# Shaping a minibinder against chloramphenicol acetyltransferase

The starting design is an 84-residue helical minibinder that sits across strands and loops of a bacterial chloramphenicol acetyltransferase. All structures here are modeled, so every binding effect is a prediction rather than a measurement.

Target: MSIKTSFYTREELEEIGFSKIGENVLISRKASIYTPELIEIGDNVRIDDFCIISGKIRIGSYVHIAAGCYLFAGEYGIEMEDFSGLSSRVVIYAVTDDYTGKYLTNPTVPSEYRNVIGGKVRLGKHVIVGTGATILPGVTIGEGAAIGAMSLVTKDIQLWKIAVGIPAKEIKERDRSLLQLEEQLKSGGGK

Starting design: GEVTAEELQAFFDMLLAEPGLEPELRAMFAEMFQYLKDNGPSREEREEAAKAVGEKHRDDPEDAEAFAMMMNIKLNDFVMMANQ

The predicted pose of the binder on its target:
């Protein structure tokens, strides 16, 4: 039997063993899903090819995780609220090594020589993260914020800000008109 | 392990091809790449390049360190994926 699409069938999705999984979920067979029993997924979610999805993760509804995204949640967790999205090649670390040069790094080294940094990462509603951006442990990106391509987010980003750069800095306000469209969608898509 | 000159070339080709890249970030990547072409790809030279470019383009020392951190993270991820 040949596979006609890269996405899992519904039956296959239910066999993966997610803690919770909603309706209209598309997950590529080419994504690597680890510890699915720690992952909750809402409705209308798409996860594309070559993603690594690992650790304690809660994904809301109307979420897109584009190709090549890595979510390293560990035990601290990653939360993505409704209508949030990742463009391609985004990496989220809820755990990472201390790269200051004061400690040895990587998991082949005994833990007493490492300083693993951890903290829950939260992406609020309508957050969009540009291609190639990196988000570090403990960061909250507020509702509606937008992160520019290749940015490094080291600190919280306030709601409805556009932040860019390495490190990401807030540079302007984001338009909130999309909230009217969300309301239309929830009331039945304009009749 | 070690990063080869070919891996560095591929890494910077990928970075500099990004169409939505902020102009200042593009310049910083290009400057780092030129430094490494002139001085070689060793870990010591990569760390010095990232530090020098970060300090040139960032007044706040913490921001300069963030640039160096990002370059380490992205390069490590690139090499790890290429070796899988």
């Amino acid at each position: 039997m040949s596979i006609k699409t890269s996405f899992y069938t519904r039956e296959e999705l239910e066999e993966i063993g997610f803690s919770k999984i909603g309706e209209n979920v598309l997950i590529s067979r080419k994504a690597s899903i680890y510890t699915p029993e720690l992952i909750e997924i809402g409705d209308n979610v798409r996860i594309d090819d070559f993603c690594i999805i690992s650790g304690k993760i809660r994904i809301g509804s109307y979420v897109h995780i584009a190709a090549g995204c890595y979510l390293f949640a560990g035990e601290y967790g990653i939360e993505m609220e409704d209508f949030s999205g990742l463009s391609s090649r985004v990496v989220i670390y809820a755990v990472t090594d201390d790269y200051t040069g004061k400690y040895l790094t990587n998991p082949t080294v005994p833990s007493e020589y490492r300083n693993v940094i951890g903290g829950k990462v939260r992406l609020g509603k309508h957050v969009i993260v540009g291609t190639g951006a990196t988000i570090l442990p403990g960061v909250t990106i507020g509702e509606g914020a937008a992160i520019g391509a290749m940015s490094l987010v080291t600190k919280d980003i306030q709601l409805w800000k556009i932040a860019v750069g390495i490190p990401a800095k807030e540079i302007k306000e984001r338009d909130r008109s999309l909230l009217q469209l969300e309301e239309q969608l929830k009331s039945g898509g304009g009749k | 392990g070690e990063v080869t000159a070919e891996e560095l070339q591929a890494f910077f080709d990928m970075l500099l091809a990004e169409p939505g890249l902020e102009p200042e970030l593009r310049a910083m990547f290009a400057e780092m790449f030129q430094y490494l072409k002139d001085n070689g790809p060793s870990r010591e030279e990569r760390e010095e390049a990232a530090k020098a470019v970060g300090e040139k383009h960032r007044d706040d020392p913490e921001d300069a360190e963030a640039f160096a951190m990002m370059m380490n993270i992205k390069l490590n991820d690139f090499v790890m994926m290429a070796n899988q």

Helix 4 of the binder supplies much of the interface, running from the target's Pro167 and Lys169 to its Tyr70 and Tyr93. The binder's Leu15, Leu21, Leu25 and Phe29 gather around target Met150 and Ile166. Each mutant is built on and compared with the best design so far, called the template. Edits always refer to binder residues.

## 1. Glu18Gly and Phe67Tyr

Predicted affinity after Glu18Gly and Phe67Tyr stands far below that of the template. Glycine cannot keep Glu18's salt bridge to target Arg89, and tyrosine adds a hydroxyl where Phe67 meets the nonpolar target Ile166. The mutant has no reliable pose, so either could be responsible.

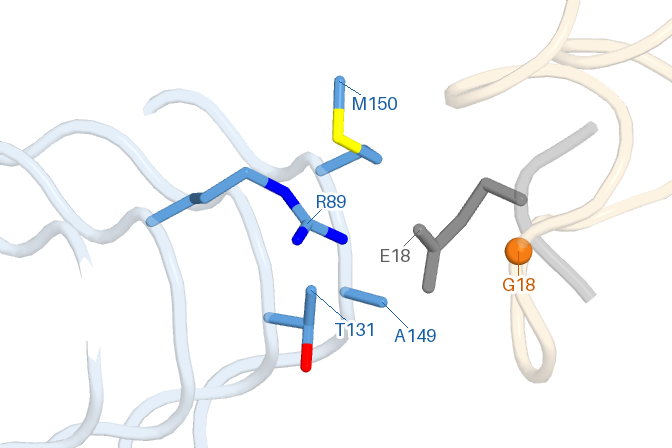
Glu18Gly, with the old side chain in gray, the new residue in orange, and target Arg89 and Met150 in blue. These views use one predicted model apiece and draw its polar contacts as dashes; a bond that most other predictions lack is treated as absent in the text.

## 2. Glu22Met and Ala66Trp

The short version for Glu22Met with Ala66Trp: much worse predicted binding. In the template, Glu22 rests on target Val164 and Ala66 on target Pro167. Tryptophan may be too large for alanine's place, though the mutant's position is too uncertain to tell.

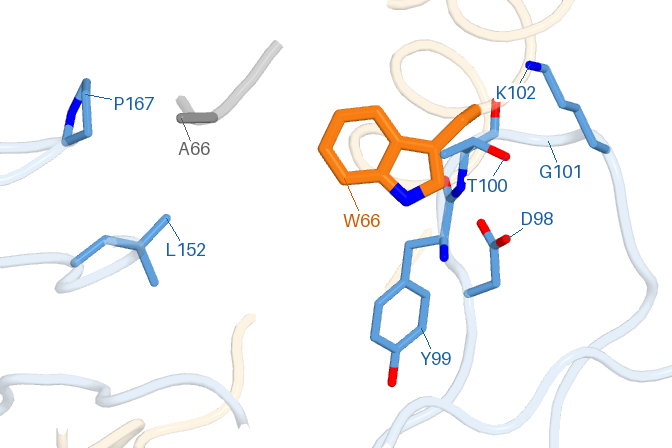
Ala66Trp laid onto the template's pose, near target Tyr99, Leu152 and Pro167.

## 3. Ala66Phe and Met70His

Ala66Phe with Met70His is expected to impair binding severely. Binder Met70 lies among target Thr134, Met150, Leu152 and Ile166, a mostly nonpolar patch. No dependable pose emerges, but a rigid, polar histidine there and another ring one turn away could crowd the helix.

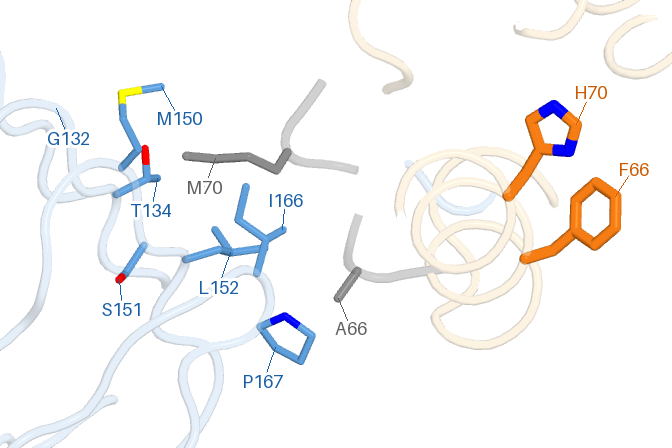
Met70His and Ala66Phe laid onto the template's pose, with target Met150, Leu152, Ile166 and Pro167.

## 4. Asp77Glu and Met80Phe

Here is the call for Asp77Glu with Met80Phe: predicted binding is up. Position 77 trades a hydrogen bond to target Tyr93 for packing against target Val91. Met80 has no steady partner, whereas Phe80 reaches target Ile52 and Tyr70. Covering that nonpolar surface plausibly helps, although the two effects cannot be separated. Both edits enter the template.

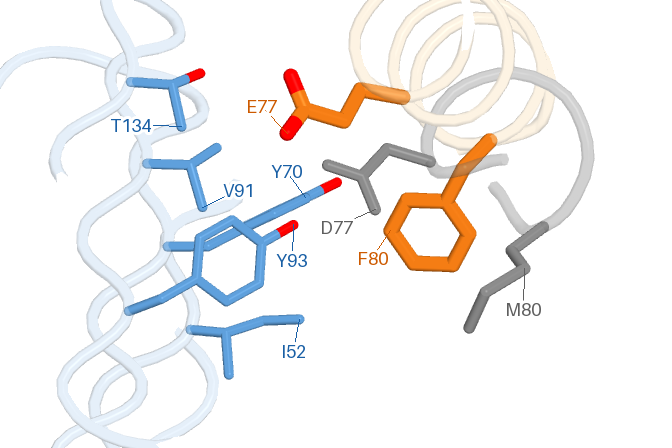
Asp77Glu and Met80Phe with target Ile52, Tyr70, Val91 and Tyr93.

## 5. Leu25Tyr, Phe29Tyr and Phe80Asn

When Leu25Tyr, Phe29Tyr and Phe80Asn are applied, binding is expected to weaken. Tyr25 stays on target Ile166 and adds a hydrogen bond to its backbone, but Tyr29 only grazes target Met150 and Ile166, and Asn80 loses the ring's contacts. Binder Leu21 and Glu22 also let go, while Glu18 gains target Met150. The lost packing seems to outweigh the gains.

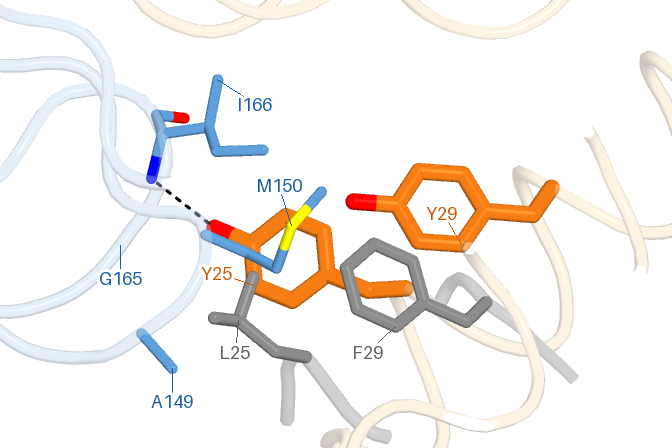
Leu25Tyr and Phe29Tyr with target Met150, Gly165 and Ile166.

## 6. Glu22Trp, Lys74His and Met81Tyr

Computed affinity after Glu22Trp, Lys74His and Met81Tyr falls far below the template's. Binder Lys74 hydrogen-bonds to target Thr134 and the backbones of target Arg89 and Gly132, a network histidine is probably too short to keep. The other edits add bulk beside target Val164 and Tyr70. Without a trustworthy pose, the cause stays open.

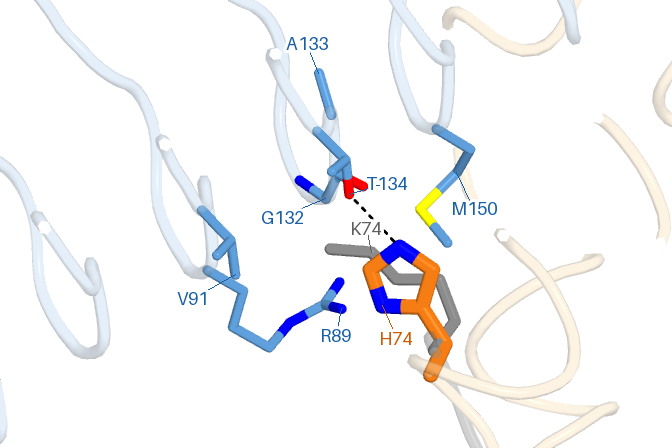
Lys74His with target Arg89, Gly132, Thr134 and Met150.

## 7. Arg58Tyr and Phe80Ala

In short, Arg58Tyr with Phe80Ala gives much worse predicted binding. The template's Arg58 hydrogen-bonds to the backbone of target Ile166, and Phe80 covers target Ile52 and Tyr70. Alanine is unlikely to span that surface, though the mutant cannot be placed well enough to check.

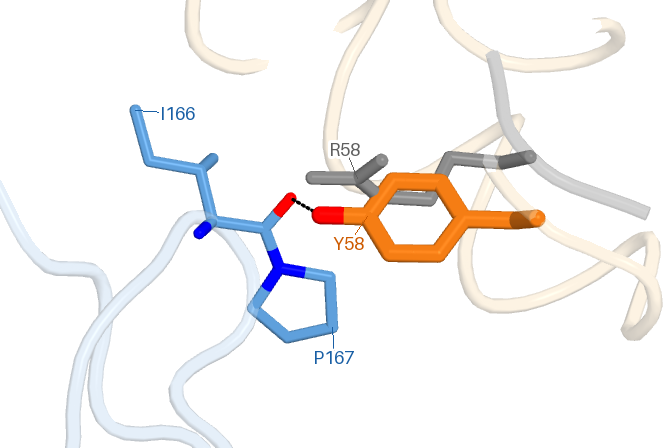
Arg58Tyr with target Ile166 and Pro167.

## 8. Arg58Leu and Met70Phe

Arg58Leu with Met70Phe is predicted to impair binding. Leu58 loses the backbone hydrogen bond and only brushes target Ile166. Phe70 keeps methionine's partners, but binder Lys74 no longer lies against target Met150. Extra bulk at position 70 may disturb this neighbor.

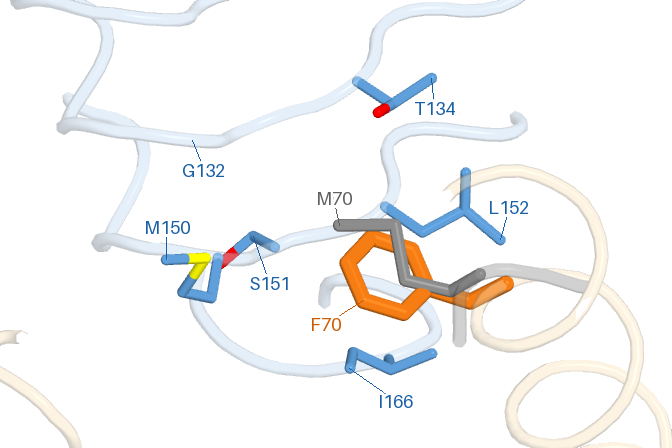
Met70Phe with target Thr134, Met150, Leu152 and Ile166.

## 9. Asp63Tyr and Ile73His

The call for Asp63Tyr with Ile73His: modeled binding is sharply down. Binder Asp63 rests on target Pro167 and forms a salt bridge with target Lys169, while Ile73 lightly touches target Tyr93 and Thr134. Losing the charge is a reasonable suspect, but there is no firm pose to support it.

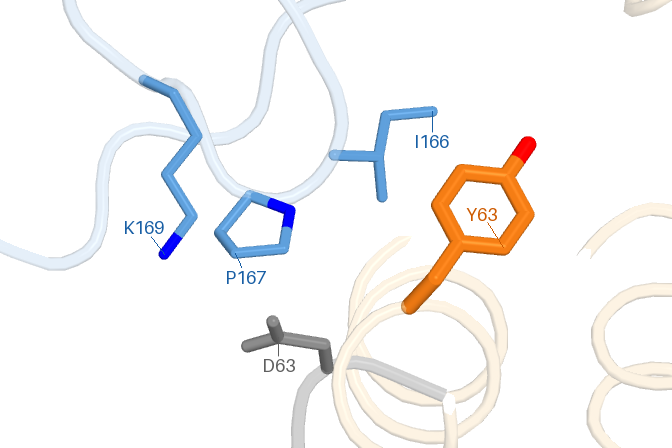
Asp63Tyr with target Ile166, Pro167 and Lys169.

## 10. Leu21Phe, Glu22Lys and Asp63Asn

With Leu21Phe, Glu22Lys and Asp63Asn applied, the hold on the target is expected to weaken greatly. The edits enlarge a side chain on target Met150, reverse a charge by target Val164 and neutralize the partner of target Lys169. The pose is unresolved, but this second setback involving Asp63 suggests that its charge matters.

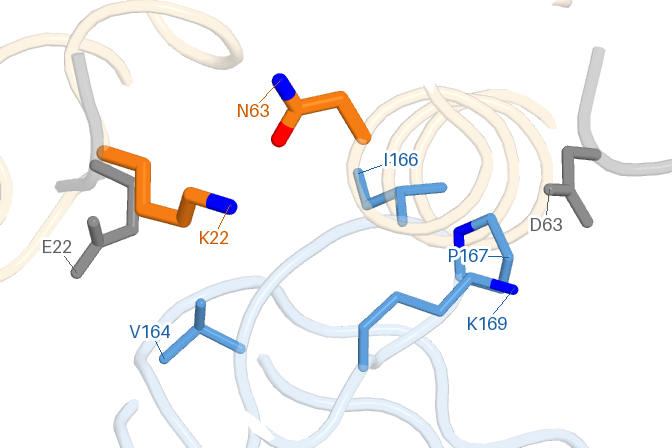
Asp63Asn and Glu22Lys laid onto the template's pose, with target Val164, Pro167 and Lys169.

## 11. Glu22Asp and Met70Gly

Predicted affinity after Glu22Asp and Met70Gly stands far above that of the template. Asp22 stays on target Val164, and Gly70 only skims target Leu152 and Ile166. The gains appear elsewhere: binder Lys74 adds a hydrogen bond to the backbone of target Met150 and packs against target Ile166, while binder Glu18 picks up target Met150.

Glycine usually destabilizes a helix, but removing the side chain here may let its neighbors settle closer. Neither edit is tested alone, and both carry forward.

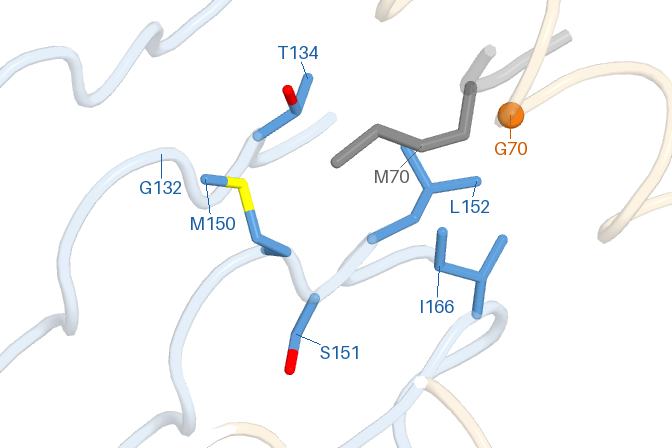
Met70Gly with target Thr134, Met150, Leu152 and Ile166.

## 12. Arg58Leu and Lys74Leu

The short version for Arg58Leu with Lys74Leu: much worse binding is expected. Binder Lys74 now hydrogen-bonds to target Gly132, Thr134 and Met150, and Arg58 to target Ile166. Leucine side chains can make none of these bonds. Mutant 8 keeps a pose with Arg58Leu and this one does not, which points toward the lysine, although the templates differ.

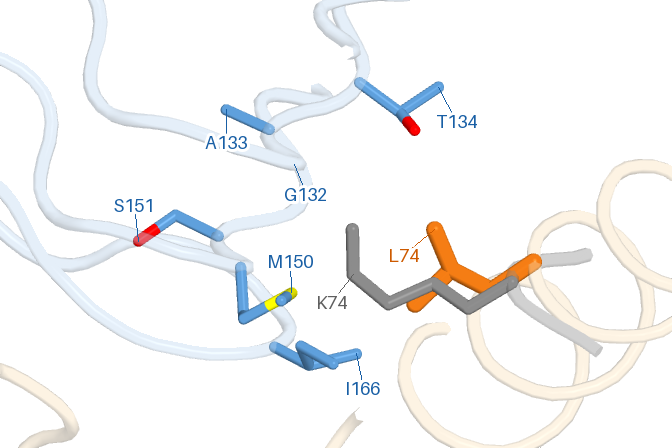
Lys74Leu with target Gly132, Thr134, Met150 and Ile166.

## 13. Ile73Val and Phe80Ser

Ile73Val with Phe80Ser is predicted to impair binding greatly. Position 73 remains at the fringe of target Tyr93 and Thr134, losing a faint touch on target Leu136. Ser80 gives up target Ile52 and Tyr70, making the missing ring the likelier cause.

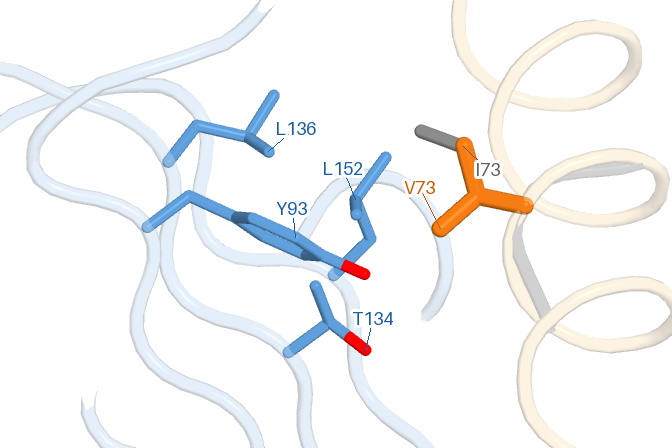
Ile73Val with target Tyr93, Thr134 and Leu136.

## 14. Gly70Val and Glu77Phe

Here is the call for Gly70Val with Glu77Phe: computed binding is far down. In the current template, Glu77 lies on target Val91 and hydrogen-bonds to target Tyr93 and Thr134. Phenylalanine cannot form those bonds, and valine puts bulk back at position 70. Both explanations are inferences, since the mutant finds no convincing pose.

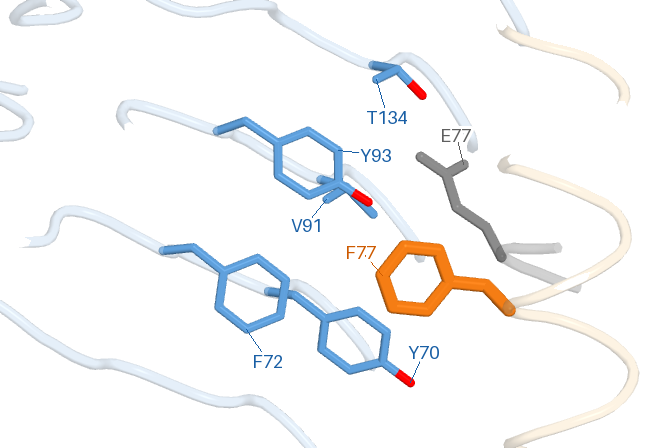
Glu77Phe with target Val91, Tyr93 and Thr134.

## 15. Arg58Phe, Ala66Asp and Met81Arg

When Arg58Phe, Ala66Asp and Met81Arg are applied, binding is predicted to strengthen. Arg81 keeps methionine's packing on target Tyr70 and Arg89, and adds hydrogen bonds to that tyrosine and the backbones of target Gly68 and Arg89. Its long stem and polar tip seem suited to doing both jobs.

Phe58 exchanges the bond to target Ile166 for packing on target Pro167. Asp66 reaches target Thr154 as well as Pro167, and binder Leu25 gains target Gly165. The three edits carry forward as a group.

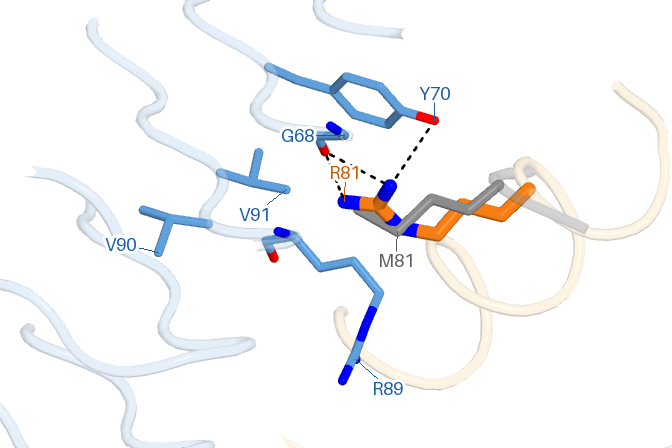
Met81Arg with target Gly68, Tyr70 and Arg89.

## What this target wants

Mutant 15 is the best design overall, with far better predicted binding than the start. It carries Glu22Asp, Arg58Phe, Ala66Asp, Met70Gly, Asp77Glu, Met80Phe and Met81Arg.

Final design: GEVTAEELQAFFDMLLAEPGLDPELRAMFAEMFQYLKDNGPSREEREEAAKAVGEKHFDDPEDAEDFAMGMNIKLNEFVFRANQ

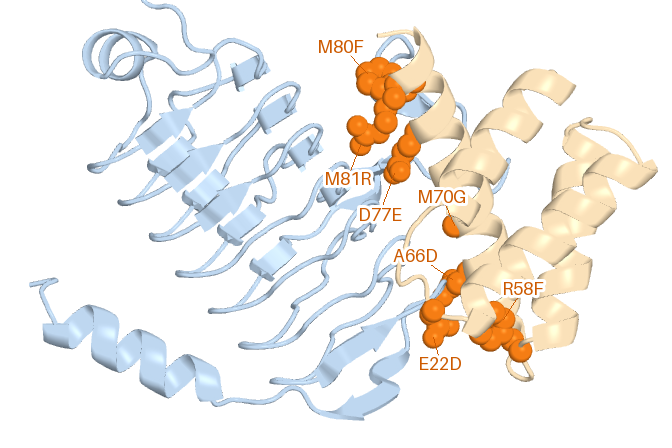
The final complex, with the target pale blue, the binder pale orange and side chains that differ from the start as orange spheres.

The predictions favor long polar side chains on binder helix 4: Lys74 reaching target Gly132, Thr134 and Met150, Glu77 meeting target Tyr93 and Thr134, and Arg81 engaging target Gly68, Tyr70 and Arg89. They also favor nonpolar cover, with Phe80 on target Ile52 and Tyr70, and binder Leu15, Leu21, Leu25, Phe29 and Phe67 around target Met150 and Ile166. Acidic binder residues at 18, 62 and 63 pair with target Arg89, Lys155 and Lys169, respectively.

Because every mutant combines edits, advice on single positions is tentative. The models prefer glycine at binder position 70, and argue against rings at 66 or 70, small side chains at 80, and removing the charges at 18, 63, 74 or 77.